Interviewer: What surface of the target does this binder cover?

Designer: The target is a nuclear transport factor 2 family protein from Micrococcales, and the binder is a nanobody. It covers one face of an early helix and the edge of a strand beside it. The helix offers small residues, glutamates and an exposed phenylalanine; the strand offers backbone, a tryptophan, a leucine and more glutamates. Everything here, shapes and rankings alike, is computed from predicted complexes, and nothing is measured.

Interviewer: Here are the two chains, each numbered from its first residue.
Target: MTTTRTPEEVFAHHGQTLGGEDLEGIISDYADDAILIVQGKVYRGKDGARQVFIQLLSDVPQAQWELETVFADDVLYLGWKATGGGRKVENGVDTFIFADGMIRVQTVVYTVQPA
Starting nanobody: QVQLQESGGGLVQAGGSLTLSCAVSGLIDSVKAVGWFRQAPGKEREFVAAIWWDVGITYYTDSVKGRFTISRDNAKNTVFLQMNSLKPEDTAVYYCAAATKLYFGGTDKPENYDYWGQGTQVTVSS

Folding the sequences together gives this model.
Amino acid sequence: MTTTRTPEEVFAHHGQTLGGEDLEGIISDYADDAILIVQGKVYRGKDGARQVFIQLLSDVPQAQWELETVFADDVLYLGWKATGGGRKVENGVDTFIFADGMIRVQTVVYTVQPA
Amino acid sequence: QVQLQESGGGLVQAGGSLTLSCAVSGLIDSVKAVGWFRQAPGKEREFVAAIWWDVGITYYTDSVKGRFTISRDNAKNTVFLQMNSLKPEDTAVYYCAAATKLYFGGTDKPENYDYWGQGTQVTVSS
């Protein structure tokens, strides 16, 4: 039994909390020193993650999320689509770097369109 | 095409154990997740457990947590559902299903599964 979550376990929890729009649960996966780069802008730590996900959940509320994943060690490439609130994203791309059972670095690019 | 064939169902007394198997064949490389669902007579099909094929992440409905375990073999073609501490309310036809896409928050939704087996009966006597 390990006491530290694997990258896959962290990502599974991230998906569960995002799908349920559980903002505190989403933020709990981010390291205190996390770096998120979203649309070319830098957000830091749990407060940064909060700002990012408030915006994303507002962009596509109550979304159905379709995923493609590629894991390589502590790195995850994520392609995603989302549809919610009369809007959609067809081109979402994230990279995650995990460390110590947490998300340490994440980059995100997406474009919101009418559904 | 992906084909799924369940086996291992039967009659068991309450408190007993049973292992269900789901043999997966066909376009196996397209499979992203396998789930178990169950349906009692006159009821809607209900999510039981699922496993993400490549990474082995598992999900369970609350009523089976701690009693059921989903797993897959090292050869990657068979998914198992180990059912312990069985109760009469676990009586149902159990179906395995395969999804070709992953969804956040949608692992428990039957509409997200593209291929279905024929089902195997599990009957738990009191």

Designer: In the starting model, the binder's second loop lays Trp52 on the target's Phe11, Val55 on Glu8 and Phe71, and Ile57 on Ala12. In its third loop, Lys101 forms a salt bridge with the target's Glu66, Leu102 and Phe104 pair backbone to backbone with Leu67 and Trp65, and Tyr103 lies against Gln64 and Glu66. That is the first parent sequence.

Interviewer: The first step puts arginine in place of Lys32 and leucine in place of Thr100. What were the old residues doing?

Designer: Neither has a steady contact with the target. The step comes out level with the parent sequence, which stays. Arg32 only grazes the target's Glu68, and Leu100 touches nothing steadily. Arginine keeps lysine's positive charge, so little probably changes.

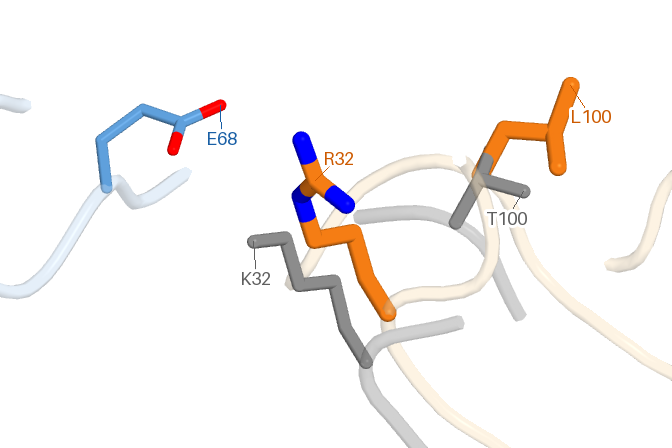
Arginine in place of Lys32 and leucine in place of Thr100, near the target's Glu68; old side chains are gray, new ones orange and the target's residues blue. Here and below, any dashes link polar atoms that lie close in one sampled model; the text follows the consensus of the predictions, so the two can differ.

Interviewer: Next, histidine in place of Val55, with glutamine in place of Asn112.

Designer: Val55 sits against the target's Glu8 and Phe71, while Asn112 just brushes Gln64. Predicted affinity is about the same, so the parent sequence stands. His55 keeps Phe71, gives up Glu8 and hydrogen-bonds to Thr69; Gln112 still brushes Gln64. The binder's Tyr59 also settles on Gln16. Gains and losses seem to balance.

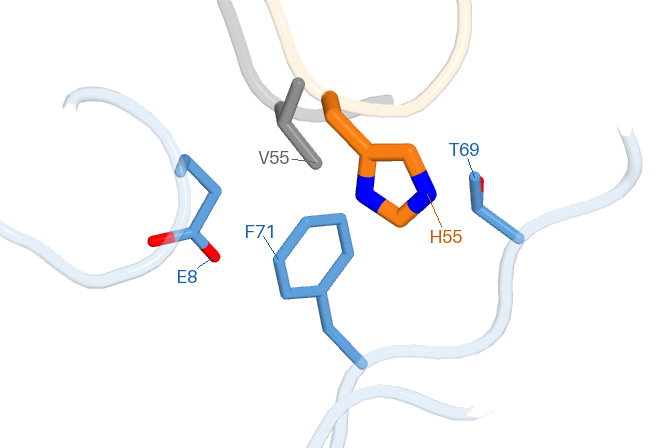
Histidine in place of Val55, with the target's Glu8, Thr69 and Phe71.

Interviewer: Now three mutations: threonine in place of Ile28, valine in place of Phe104 and asparagine in place of Gly105.

Designer: Phe104 is the busy one, nestling among the target's Phe11, Gly15, Leu18, Trp65 and Leu67 as well as pairing with Trp65 through its backbone. Ile28 and Gly105 have no steady contact. The step comes out behind in the prediction and is dropped. The model gives no trustworthy placement for the new residues, so the contacts can't say which mutation costs what.

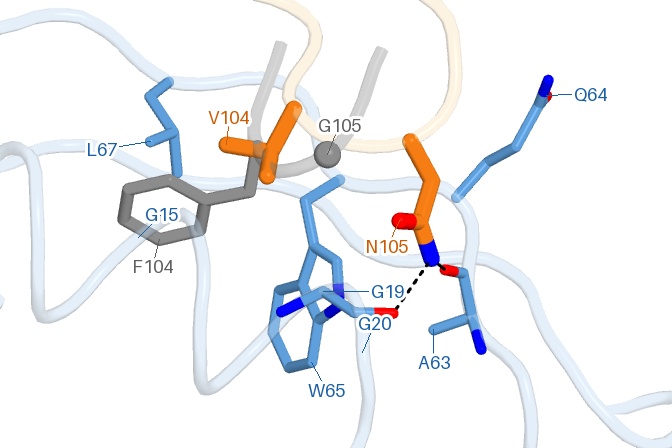
Valine in place of Phe104 and asparagine in place of Gly105, with the target's Gly15, Gly19, Gly20, Ala63, Gln64, Trp65 and Leu67.

Interviewer: The same pair at 104 and 105 returns, this time with leucine in place of Ile57 and Ile28 left alone.

Designer: Ile57 rests on the target's Ala12; Phe104 and Gly105 are as before. Predicted affinity is higher, and all three mutations carry forward. The binder shifts on the target. Val104 keeps the backbone bond to Trp65 and touches Gly15, while Leu57 lightly meets Ala12 and Gln16. The side chain of Asn105 hydrogen-bonds to the backbone of Gly19 and Ala63, which glycine, lacking a side chain, cannot do. That may help, but the previous step shows the pair doesn't guarantee a gain. Trp52 moves from Phe11 to Ala12, and Lys101 adds a salt bridge with Glu68.

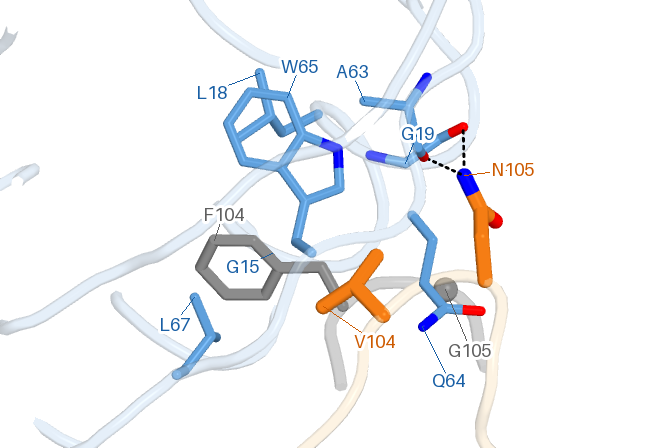
Valine in place of Phe104 and asparagine in place of Gly105, with the target's Gly15, Leu18, Gly19, Ala63, Gln64, Trp65 and Leu67.

Interviewer: On that new parent sequence, asparagine goes in place of Val55 and leucine in place of Tyr103.

Designer: Val55 now lies on the target's Glu8, and Tyr103 on Glu66. Predicted affinity is far lower, so both are dropped. No reliable pose comes with it. Leucine lacks tyrosine's ring and hydroxyl, a plausible part of the loss, but the two mutations can't be separated.

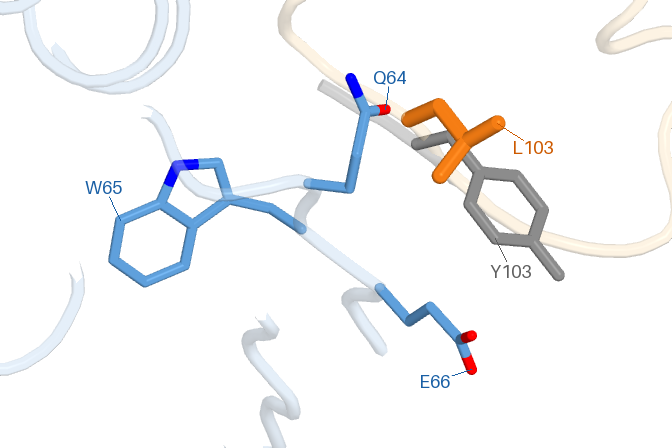
Leucine in place of Tyr103, with the target's Gln64, Trp65 and Glu66.

Interviewer: Then methionine in place of Val55 and threonine in place of Leu102.

Designer: Val55 still sits on Glu8, and Leu102 pairs with the target's Leu67 through its backbone. This one falls behind in the prediction, and the parent sequence is kept. Met55 reaches Phe11 and Phe71, and Thr102 keeps the backbone bond while touching Leu67. Elsewhere, Trp52 loses Ala12 and Lys101 loses its salt bridge with Glu68. Those losses may outweigh the new contacts.

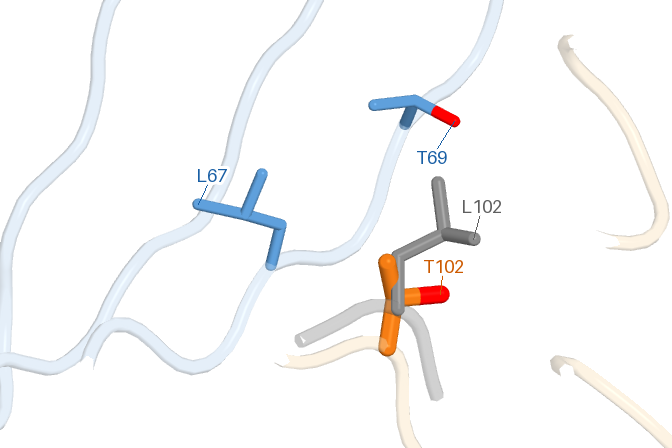
Threonine in place of Leu102, with the target's Leu67 and Thr69.

Interviewer: What about threonine in place of Ile28 again, now with glycine in place of Ala99?

Designer: Neither old residue has a steady contact with the target. The step comes out ahead, and both mutations join the parent sequence. The new residues don't touch the target steadily either. Tyr103 gains a hydrogen bond to Glu66, but the contacts don't show how these two mutations would bring that about.

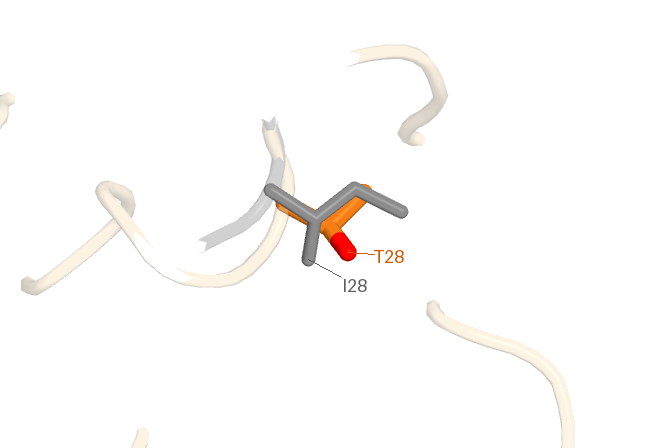
Threonine in place of Ile28, with no target residue close enough to be drawn.

Interviewer: Next, isoleucine in place of Lys32 and glutamine in place of Leu102.

Designer: Lys32 grazes the target's Thr69, and Leu102 holds its backbone bond with Leu67. Predicted affinity drops a long way, and the parent sequence remains. The new residues have no dependable placement. Isoleucine removes a positive charge close to an acidic surface, and glutamine puts a polar group where a greasy one was; either could hurt.

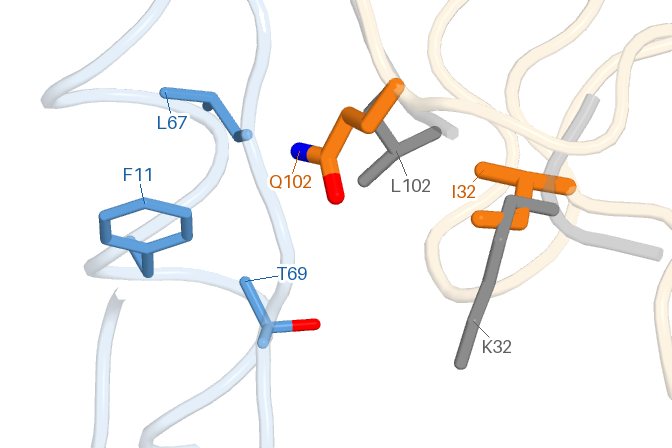
Glutamine in place of Leu102 and isoleucine in place of Lys32, with the target's Phe11, Leu67 and Thr69.

Interviewer: Leucine then replaces both Val55 and Asn112.

Designer: Val55 lies between the target's Glu8 and Ala12; Asn112 brushes Gln64. The result is behind the parent sequence, which holds. Leu55 keeps Glu8 but trades Ala12 for Phe71, and Leu112 still only brushes Gln64. Val104 gains Leu67. Against that, Trp52 leaves Ala12, Lys101 loses its salt bridge with Glu68, and Tyr103 loses its hydrogen bond. The larger side chain at 55 may disturb the fit.

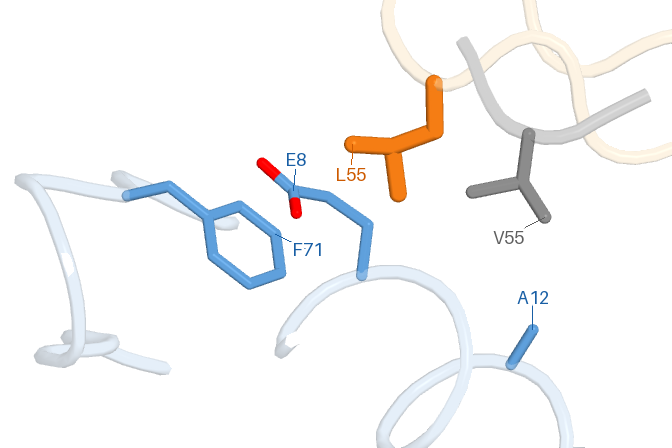
Leucine in place of Val55, with the target's Glu8, Ala12 and Phe71.

Interviewer: Three at once: histidine in place of Lys32, tyrosine in place of Leu102 and glutamine in place of Asn112.

Designer: Lys32 and Asn112 make only light contact, with Thr69 and Gln64, while Leu102 bonds to Leu67's backbone through its own. Predicted affinity is far lower, and nothing carries over. There is no pose to lean on. Glutamine at 112 was part of a level step earlier, so the bulky tyrosine or the loss of lysine is the likelier cause.

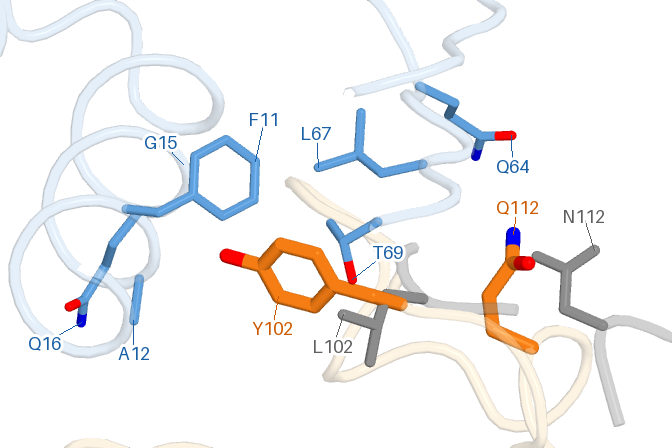
Tyrosine in place of Leu102 and glutamine in place of Asn112, with the target's Phe11, Ala12, Gly15, Gln16, Gln64, Leu67 and Thr69.

Interviewer: And isoleucine in place of Tyr103 with valine in place of Gly106?

Designer: Tyr103 touches the target's Gln64 and Glu66 and hydrogen-bonds to Glu66. Gly106 grazes Gln64. The step lands far behind, and the parent sequence is unchanged. The placement is again unreliable. Isoleucine cannot make a side-chain hydrogen bond to Glu66, which may matter, though valine at 106 could share the blame.

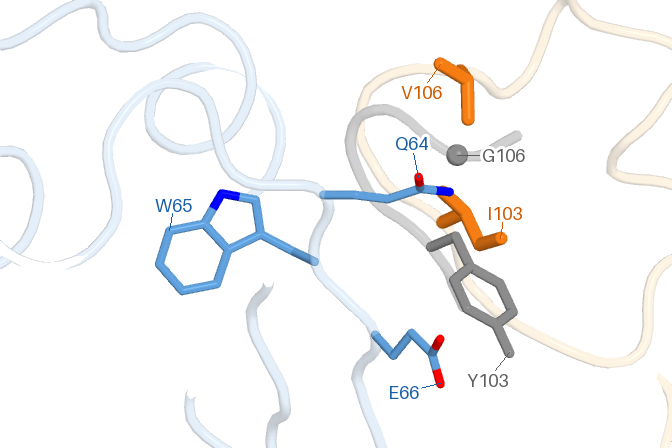
Isoleucine in place of Tyr103 and valine in place of Gly106, with the target's Gln64, Trp65 and Glu66.

Interviewer: Position 103 comes up again, with arginine in place of the tyrosine and leucine in place of Val55.

Designer: Tyr103 has the same contacts as in the last step, and Val55 sits on Glu8 and Ala12. Predicted affinity again falls far below the parent sequence, which stays. Arginine's charge is opposite to Glu66's, yet that evidently doesn't rescue the pair. The model offers no firm pose to show why.

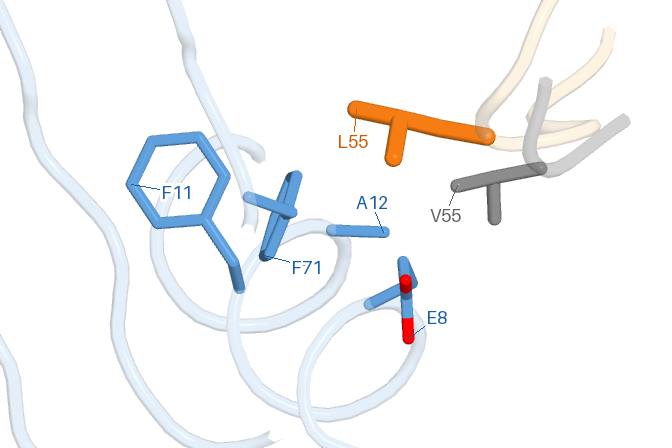
Leucine in place of Val55, with the target's Glu8, Phe11, Ala12 and Phe71.

Interviewer: Now serine in place of Gly106 and aspartate in place of Thr107.

Designer: Gly106 only grazes the target's Gln64, and Thr107 has no steady contact. The step is ahead in the prediction, so both mutations are kept. Ser106 now rests on Gln64, as does Asn105, and Leu102 settles on Leu67. Asp107 still touches nothing steadily. There are costs: Tyr103 loses Gln64 and its hydrogen bond to Glu66, and Val104 loses Gly15. Serine's small polar side chain probably suits Gln64, though the mutations aren't tested apart.

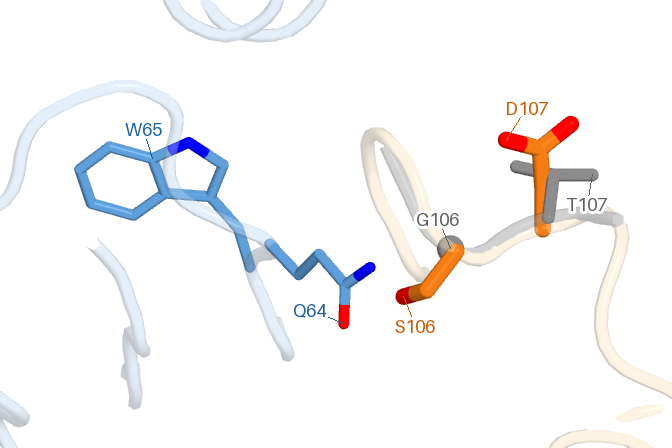
Serine in place of Gly106 and aspartate in place of Thr107, with the target's Gln64 and Trp65.

Interviewer: Next comes phenylalanine in place of Leu102, with glycine back in place of Ser106.

Designer: Leu102 bonds to Leu67 backbone to backbone and lies against it; Ser106 rests on Gln64. Predicted affinity is far lower, and the parent sequence keeps both residues. Phe102 retains the Leu67 contacts and adds Thr69, while Gly106 merely grazes Gln64. Trp52 swaps Ala12 for Leu67, and Lys101 loses Glu68 altogether, salt bridge included. The bulkier ring may push those neighbors out of place.

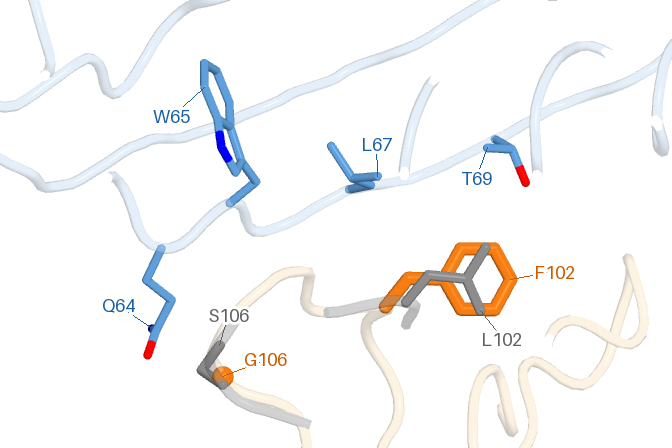
Phenylalanine in place of Leu102 and glycine in place of Ser106, with the target's Gln64, Trp65, Leu67 and Thr69.

Interviewer: And valine in place of Trp52, arginine in place of Tyr103 and asparagine in place of Lys109?

Designer: Trp52 lies on the target's Ala12, Tyr103 on Glu66, and Lys109 hydrogen-bonds to Gln64. The step comes out far behind, so all three are rejected. With no credible pose, the loss can't be divided, but three contacting side chains change at once, two of them aromatic.

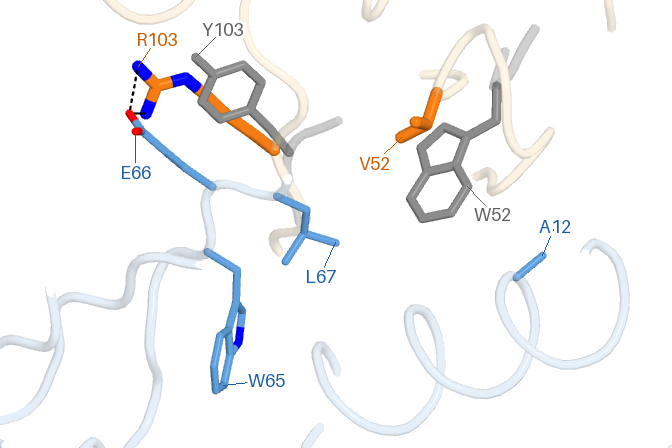
Arginine in place of Tyr103 and valine in place of Trp52, with the target's Ala12, Trp65, Glu66 and Leu67.

Interviewer: Which design stands as the best overall?

Designer: The one from the step with Ser106 and Asp107. It also carries Thr28, Leu57, Gly99, Val104 and Asn105. Its predicted affinity is far higher than the starting design's, with moderate confidence in the modelled interface.
Best design: QVQLQESGGGLVQAGGSLTLSCAVSGLTDSVKAVGWFRQAPGKEREFVAAIWWDVGLTYYTDSVKGRFTISRDNAKNTVFLQMNSLKPEDTAVYYCAAGTKLYVNSDDKPENYDYWGQGTQVTVSS

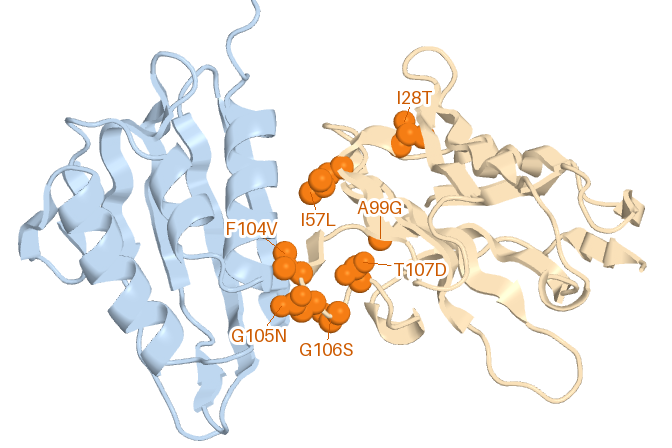
The whole complex, target pale blue and binder pale orange, with the side chains that differ from the start as orange spheres.

Interviewer: So what does this target want from a binder?

Designer: The predictions favor a third loop that runs along the strand. Leu102 and Val104 bond to the backbone of Leu67 and Trp65, and Lys101 answers the acidic Glu66 and Glu68. At 102, threonine, glutamine, tyrosine and phenylalanine all come out behind, always in company, so a medium-sized greasy residue looks safest. At 103, keep tyrosine against Glu66: leucine, isoleucine and arginine all sit in steps that fall far behind.

Interviewer: And the rest of the surface?

Designer: Asn105 suits the exposed backbone of Gly19 and Ala63, and a small polar Ser106 suits Gln64, where Lys109 also bonds. Against the helix, the model favors Trp52 and Leu57 near Ala12, with a compact Val55 beside Glu8, Glu9 and Ala12. At 55, histidine is level, while asparagine, methionine and leucine appear only in losing steps. What to avoid, then, is extra bulk at 55 or 102, and the loss of the aromatic ring at 103. Most mutations came in groups, so these are leanings, not proofs.